Researcher: The target is FrmB, an S-formylglutathione hydrolase from Dielma fastidiosa, and the binder is a 73-residue minibinder.

The target sequence, possibly one domain of the protein: MILSQFNVPSASLKADISVYVLLPDCITADMDTLYLLHGAMEKPSVLLSKSTLSELADHYQTAVILPAMGNGFYVDAAHEFLCNELVKYIQKEYALSLNREHTLIGGNSMGGYGALYNGMKRPDIFGAVFSLSGALDLSYGITFVRYLDAKLPDYLNKPKAQLISEYDLVPLLSNQAKQQYYLSCGKDDFLIDINRKFVSILNQNNIAYTYVEEAGNHDWDYWRKALVNVFEWNRLRERYVNSI

The starting binder: MKEELTEEEKYKLAMEMEQVVHQLRQLKKEGKKPSKEKIEEYKELARLHRIYQKGIDSDLIDEGERLLKEIYE

The two are predicted to dock like this:
Amino acid sequence: MILSQFNVPSASLKADISVYVLLPDCITADMDTLYLLHGAMEKPSVLLSKSTLSELADHYQTAVILPAMGNGFYVDAAHEFLCNELVKYIQKEYALSLNREHTLIGGNSMGGYGALYNGMKRPDIFGAVFSLSGALDLSYGITFVRYLDAKLPDYLNKPKAQLISEYDLVPLLSNQAKQQYYLSCGKDDFLIDINRKFVSILNQNNIAYTYVEEAGNHDWDYWRKALVNVFEWNRLRERYVNSI
Amino acid sequence: MKEELTEEEKYKLAMEMEQVVHQLRQLKKEGKKPSKEKIEEYKELARLHRIYQKGIDSDLIDEGERLLKEIYE
Repeated sequence: MILSQFNVPSASLKADISVYVLLPDCITADMDTLYLLHGAMEKPSVLLSKSTLSELADHYQTAVILPAMGNGFYVDAAHEFLCNELVKYIQKEYALSLNREHTLIGGNSMGGYGALYNGMKRPDIFGAVFSLSGALDLSYGITFVRYLDAKLPDYLNKPKAQLISEYDLVPLLSNQAKQQYYLSCGKDDFLIDINRKFVSILNQNNIAYTYVEEAGNHDWDYWRKALVNVFEWNRLRERYVNSI
Repeated sequence: MKEELTEEEKYKLAMEMEQVVHQLRQLKKEGKKPSKEKIEEYKELARLHRIYQKGIDSDLIDEGERLLKEIYE
């Protein structure tokens, strides 16, 4: 396993973005690539230090990309950076697969929302999407981050009703290409009802998914175990040869 | 008692408050009363929020107070 850290200049975010790249020693043309999104008030290093991610990436022969995206909820300029700048840079720099069936996006908490938002907006890039204890109700998630972080991106400086109108997940379900979805939340997590509601909406829209609900809270004890399950799910999931 | 909390400590305090209010919501839904220990936990977290989280969304504190009132009605 090779761990690299560097800065990617971003036109969309008007900043240099710190990115960690975790690679197997041998890169193959059909290797899976995971874009793994951190939660609010966290940095990518937490994903490395609080989980067995390095061991998982090695065992499953998966490239893992960990951008430092701040508290911007992965929308607007952050979406443009992630999907139109970072993905292209990584695929070219490391000669990783351009095939959506080998490209995944996932995350925990705010990163779970970000994975669903960006994954559903770009089914041409991401064949599989996962969310661990996702902050899937944007009204709640944005309000929470606003009072913890006084300096948010300008695109979040709007009335809450407008942010919900622009960035809510539910409208994205009507335009779905075939993707594989994995959702998980601990039974004692304060987001459990938000996640249960989103799964109910997936059912109402006839969207296939895997949902795991086990004992646990909104913490790295739960997410460490959940990541193990997600990597095994990714290994076993159905791949669409002629999707989109 | 600290004069200020770090960003990590503020986040932890906010998470703990979210969890306690969530537990009160579940107890009300189930028609159950919180233990004395749970009420004391809520009161301590509310007190700490008023001290350290001055820009905090007061809706969460207001909800906790409302839930306790409604459970005992």

What is the site like?

Modeller: Every structure and outcome here comes from computation, with nothing measured in an assay. The target offers a largely aromatic surface made of Met41, Tyr140, Phe144, Tyr147, Leu148 and Phe190, with aspartates nearby. Along the binder's first helix, Tyr11, Ala14, Met15 and Glu18 meet target Phe144, while Met15, Glu18, Gln19 and His22 meet target Phe190. Each design is compared with the template, meaning the best design so far.

Researcher: What do Y11E, I56A and D57E do together?

Modeller: They are predicted to weaken binding. Binder Tyr11 originally lies against target Met41, Phe144 and Leu148. In a binder loop, Ile56 rests on target Tyr147, and Asp57 grazes target Thr143 and Tyr147. The mutant cannot be placed reliably, so its contacts are unknown. Lost hydrophobic surface is a plausible cause, but no single mutation can be blamed.

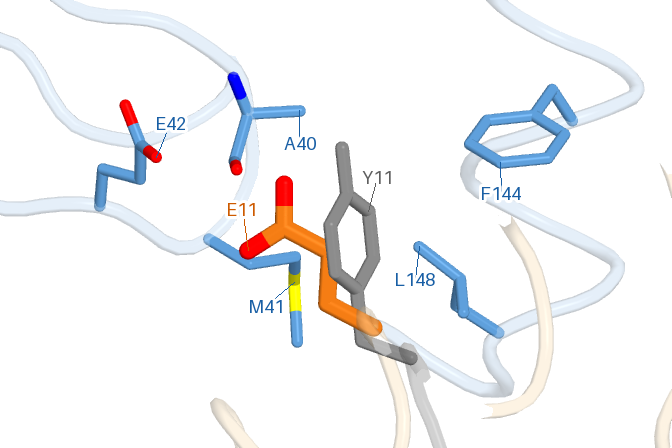
Y11E is shown with the old side chain gray, the new one orange, and target Ala40, Met41, Glu42, Phe144 and Leu148 blue. In every panel, a dashed line is a polar contact in that particular model; only those that persist from model to model count as bonds in the text.

Researcher: How about E7D with E18H?

Modeller: That design ranks better and becomes the template. Binder Asp7 settles against target Met41, which the glutamate only brushed. Binder His18 keeps the hydrogen bond to target Tyr140 and the packing on Tyr140, Phe144 and Phe190. Binder Lys10 also gains a salt bridge to target Asp149. A ring may suit the aromatic surroundings of position 18 better than a carboxylate, though the mutations' contributions cannot be separated.

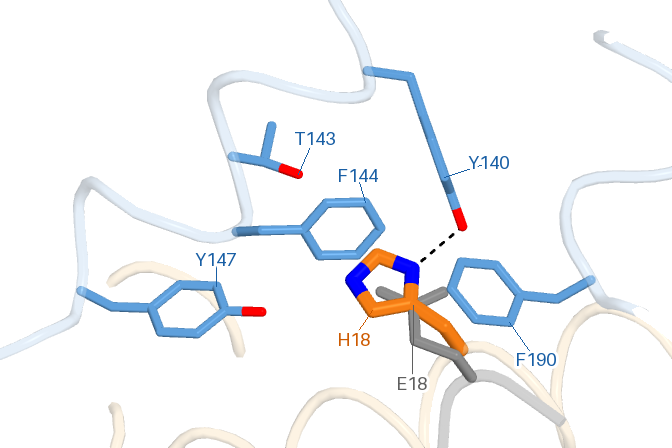
E18H is shown with target Tyr140, Thr143, Phe144, Tyr147 and Phe190.

Researcher: And A14I?

Modeller: Predicted affinity is lower. In this template, binder Ala14 touches target Tyr147 from the first helix. Isoleucine reaches target Phe144 and Leu148 as well, but the bridge from binder Lys10 to target Asp149 disappears. The branched side chain may be too bulky to let the helix sit as before.

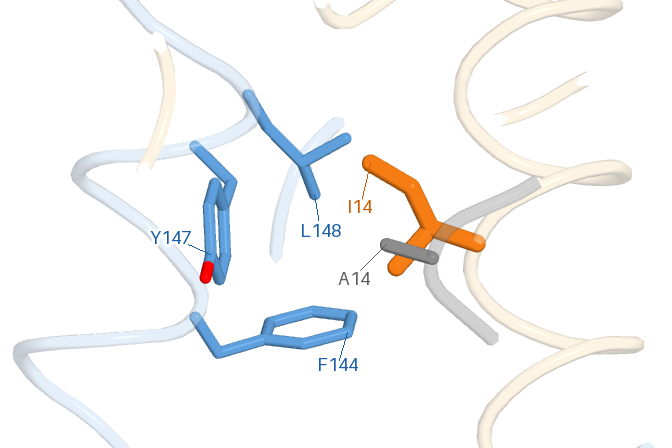
A14I is shown with target Phe144, Tyr147 and Leu148.

Researcher: What happens with D7F and Q19M?

Modeller: The pair is strongly disfavored by the calculation. In the template, binder Asp7 contacts target Met41, while binder Gln19 lies on target Phe190 and hydrogen-bonds to the backbone of Asp188 and Phe190. No trustworthy arrangement emerges for the mutant. Methionine lacks the amide that makes those bonds, which could matter, as could the new ring at position 7.

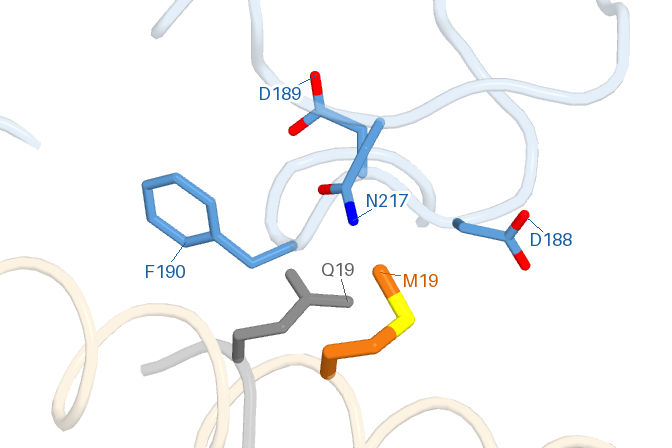
Q19M is shown with target Asp188, Asp189, Phe190 and Asn217.

Researcher: What about D7R, Q19K and I56F?

Modeller: This design ranks far worse. It alters the binder's contacts with target Met41, the loop around Asp188, and Tyr147 all at once, and the resulting complex is too uncertain to interpret. Lysine might seem a match for an acidic loop, but glutamine bonds to the backbone there, and a positive charge need not replace that geometry.

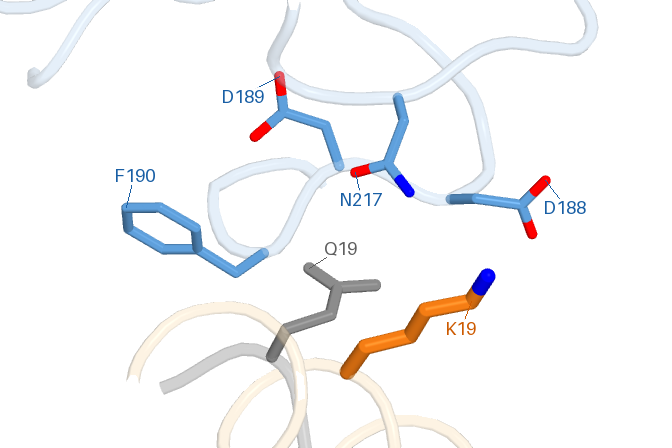
Q19K is shown with target Asp188, Asp189, Phe190 and Asn217.

Researcher: And Q19R with I56V?

Modeller: Predicted affinity is much lower. Again there is no dependable placement to inspect. Arginine can donate hydrogen bonds, but may fit the target backbone less well than binder Gln19. Valine also shortens the binder side chain that meets target Tyr147, so either mutation could contribute.

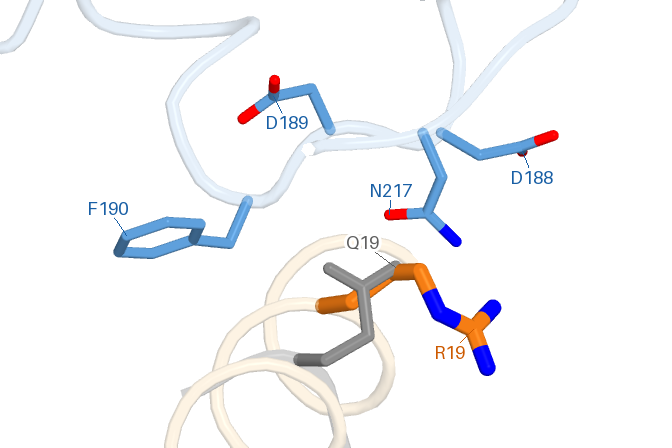
Q19R is shown with target Asp188, Asp189, Phe190 and Asn217.

Researcher: How does A14S fare?

Modeller: It is predicted to strengthen binding, and it joins the template. Where alanine rested on target Tyr147, serine only skims target Thr143 and Phe144, and binder Met15 loses its contact with target His218. These contacts do not explain the gain. Taken with the isoleucine result, it suggests that this position prefers a small side chain.

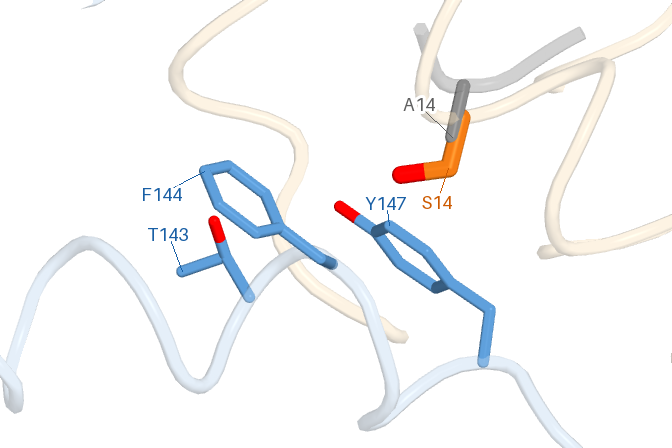
A14S is shown with target Thr143, Phe144 and Tyr147.

Researcher: What do H22F and K29R do?

Modeller: They are favored by the calculation, and both are carried forward. Farther along the first helix, binder His22 touched only target Phe190, whereas phenylalanine spreads across Asp188, Asp189, Phe190 and Ile192. Binder Arg29 preserves the salt bridge that lysine made with target Asp193. Broader packing by a more hydrophobic ring is a likely explanation, although this design does not isolate it.

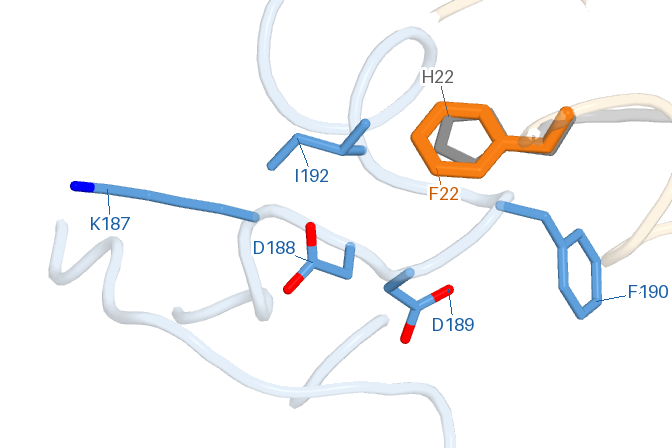
H22F is shown with target Lys187, Asp188, Asp189, Phe190 and Ile192.

Researcher: What about Q53I, in the binder's second helix?

Modeller: It is predicted to weaken binding greatly. Gln53 has no consistent target contact in this template, and isoleucine adds one with target Tyr147. Binder Tyr11 and Met15 also pick up target Leu148 and His218, respectively. However, target Asp149 loses both its backbone hydrogen bond with binder Asp7 and its salt bridge with binder Lys10. Those polar links may be worth more than the added packing.

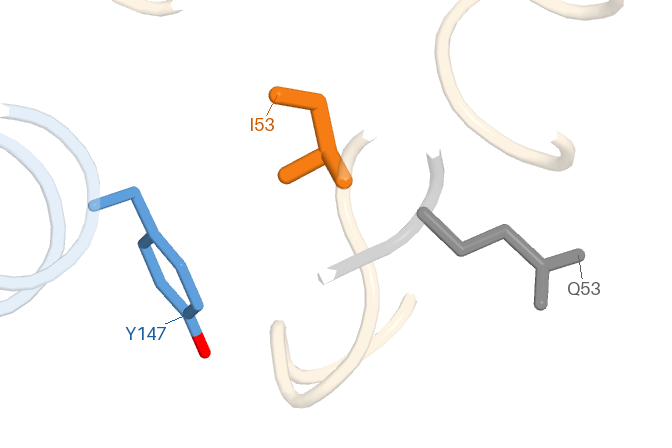
Q53I is shown with target Tyr147.

Researcher: And E8W with G55F?

Modeller: That combination ranks worse. Binder Glu8, in the first helix, and Gly55, in the loop, scarcely reach target Met41 and Tyr147, respectively. The new rings lie against those same residues, so the contacts do not account for the decline. One possibility is that the loop needs glycine's backbone flexibility.

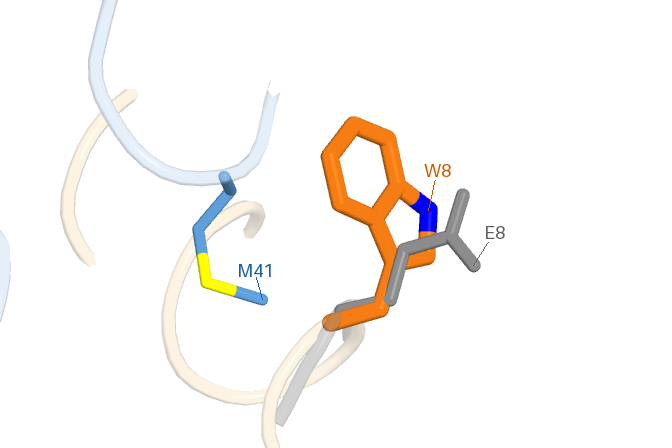
E8W is shown with target Met41.

Researcher: How do Q19I and K54V fare?

Modeller: They rank far worse. In the template, binder Gln19 bonds to the target backbone, while Lys54 in the binder loop only grazes target Tyr147 and Asp149. The mutant's position on the target is unresolved. Isoleucine's side chain cannot hydrogen-bond, and the recurring pattern points to Gln19 as important, though it is never mutated alone.

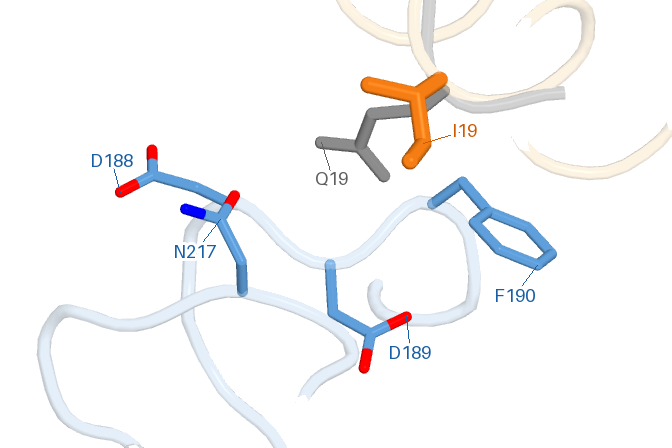
Q19I, laid onto the earlier design's pose, is shown with target Asp188, Asp189, Phe190 and Asn217.

Researcher: What happens with Y11F, R25K and L60I?

Modeller: Predicted affinity is higher, and all three enter the template. Binder Phe11 keeps tyrosine's contacts with target Ala40, Met41 and Phe144, so the hydroxyl appears dispensable. Binder Lys25 forms a salt bridge with target Asp193, which arginine hardly reached. Position 60, in the third helix, makes no lasting target contact with either side chain.

Elsewhere, binder Ser14 settles on target Phe144, binder Met15 regains target His218, and binder Arg29 comes near target Arg196, a potentially repulsive pairing. The new bridge and closer packing may explain the gain, but the credit belongs to the set.

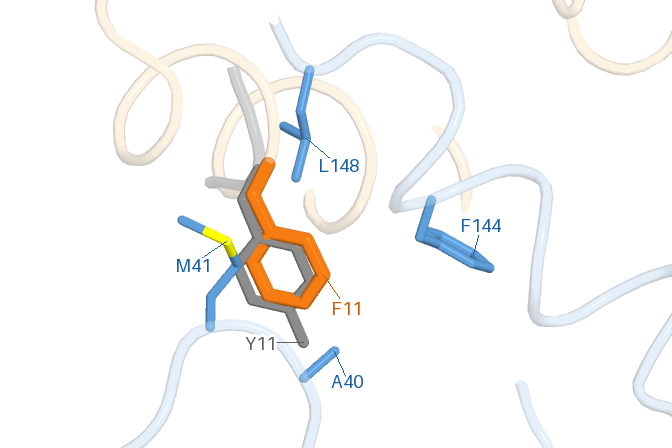
Y11F is shown with target Ala40, Met41, Phe144 and Leu148.

Researcher: What about H18R with F22H?

Modeller: The calculation strongly disfavors them. Binder Arg18 retains histidine's contacts and adds a hydrogen bond to target Thr143. Binder His22 keeps only target Phe190, giving up Asp188, Asp189 and Ile192. That fits a preference for phenylalanine at 22, although arginine may carry its own cost among the target's aromatic rings.

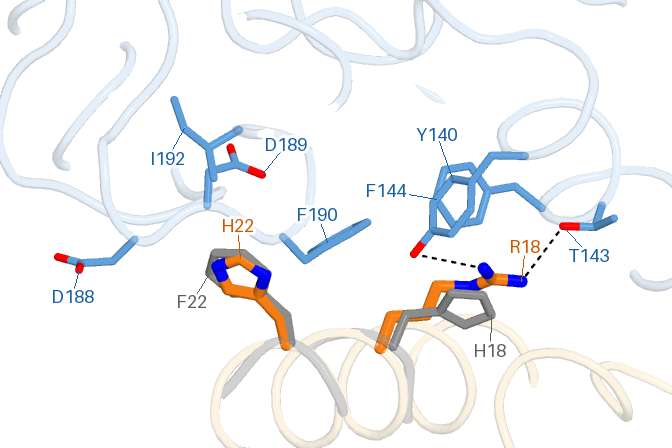
H18R and F22H are shown with target Tyr140, Thr143, Phe144, Asp188, Asp189, Phe190 and Ile192.

Researcher: And H18D alone?

Modeller: Predicted affinity is far lower. Aspartate still hydrogen-bonds to target Tyr140 and touches Phe190, but loses histidine's packing against Tyr140 and Phe144. Binder Gln53 also loses a contact it makes with target Tyr147 in this template. Binder Arg29 is no longer close to target Arg196, yet any relief is insufficient. A short, charged side chain probably suits this aromatic patch poorly.

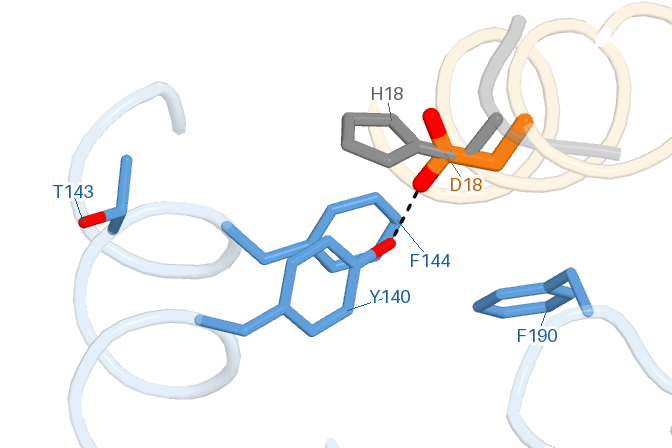
H18D is shown with target Tyr140, Thr143, Phe144 and Phe190.

Researcher: What does H18Q do?

Modeller: It is predicted to weaken binding sharply. Like histidine, glutamine hydrogen-bonds to target Tyr140 and lies against Tyr140, Phe144 and Phe190, so the contacts leave the drop unexplained. Histidine's flat, rigid ring may fit among the aromatics in a way that a flexible amide cannot.

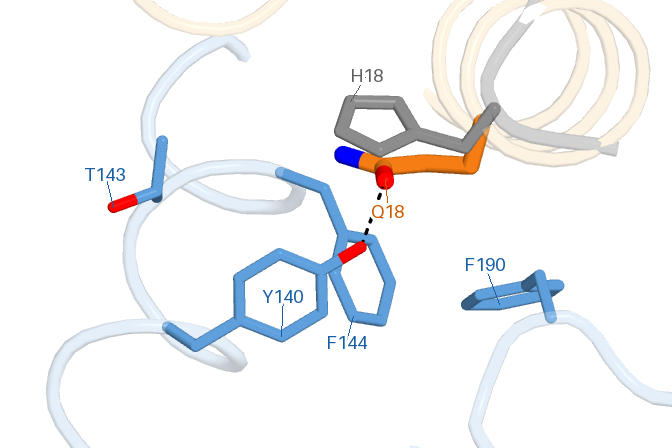
H18Q is shown with target Tyr140, Thr143, Phe144 and Phe190.

Researcher: Which design is best overall?

Modeller: The one carrying E7D, Y11F, A14S, E18H, H22F, R25K, K29R and L60I. It ranks far better than the starting binder, and its interface is predicted with confidence.

Its sequence: MKEELTDEEKFKLSMEMHQVVFQLKQLKREGKKPSKEKIEEYKELARLHRIYQKGIDSDIIDEGERLLKEIYE

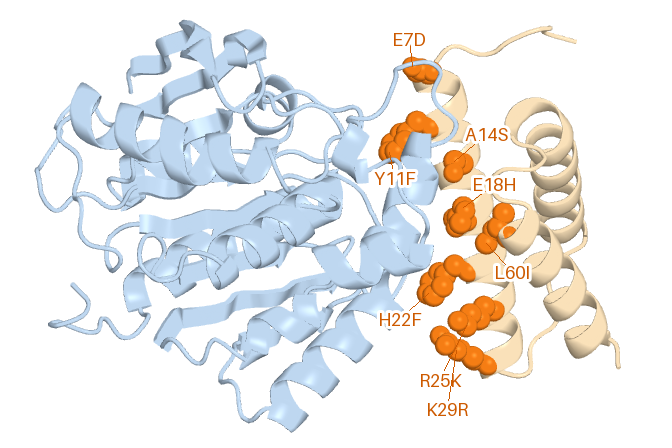
The whole final complex is shown with the target pale blue, the binder pale orange and the side chains that differ from the start as orange spheres.

Researcher: So what does this target want from a binder?

Modeller: The predictions favor a helix that covers the aromatic patch and makes polar links on either side. At its center, binder Phe11 and Met15 supply hydrophobic packing around target Phe144, with a small residue, preferably serine, at 14. Binder His18 combines a ring with a hydrogen bond to target Tyr140, and has the clearest support from single mutations. Combined mutations suggest keeping the amide of binder Gln19 for the backbone of target Asp188, and the ring of binder Phe22 for target Phe190 and Ile192.

At one end, the favored design uses binder Asp7 and Lys10 to engage the backbone and side chain of target Asp149. At the other, the positive charges of binder Lys25 and Arg29 pair with target Asp193. Binder Gln53, Ile56 and Asp57 stay unchanged against target Tyr147.

The predictions disfavor bulk at 14, aspartate or glutamine at 18, and the combinations that replace Gln19 or Ile56. They also argue against adding hydrophobic contact for its own sake, especially when it costs the links to target Asp149.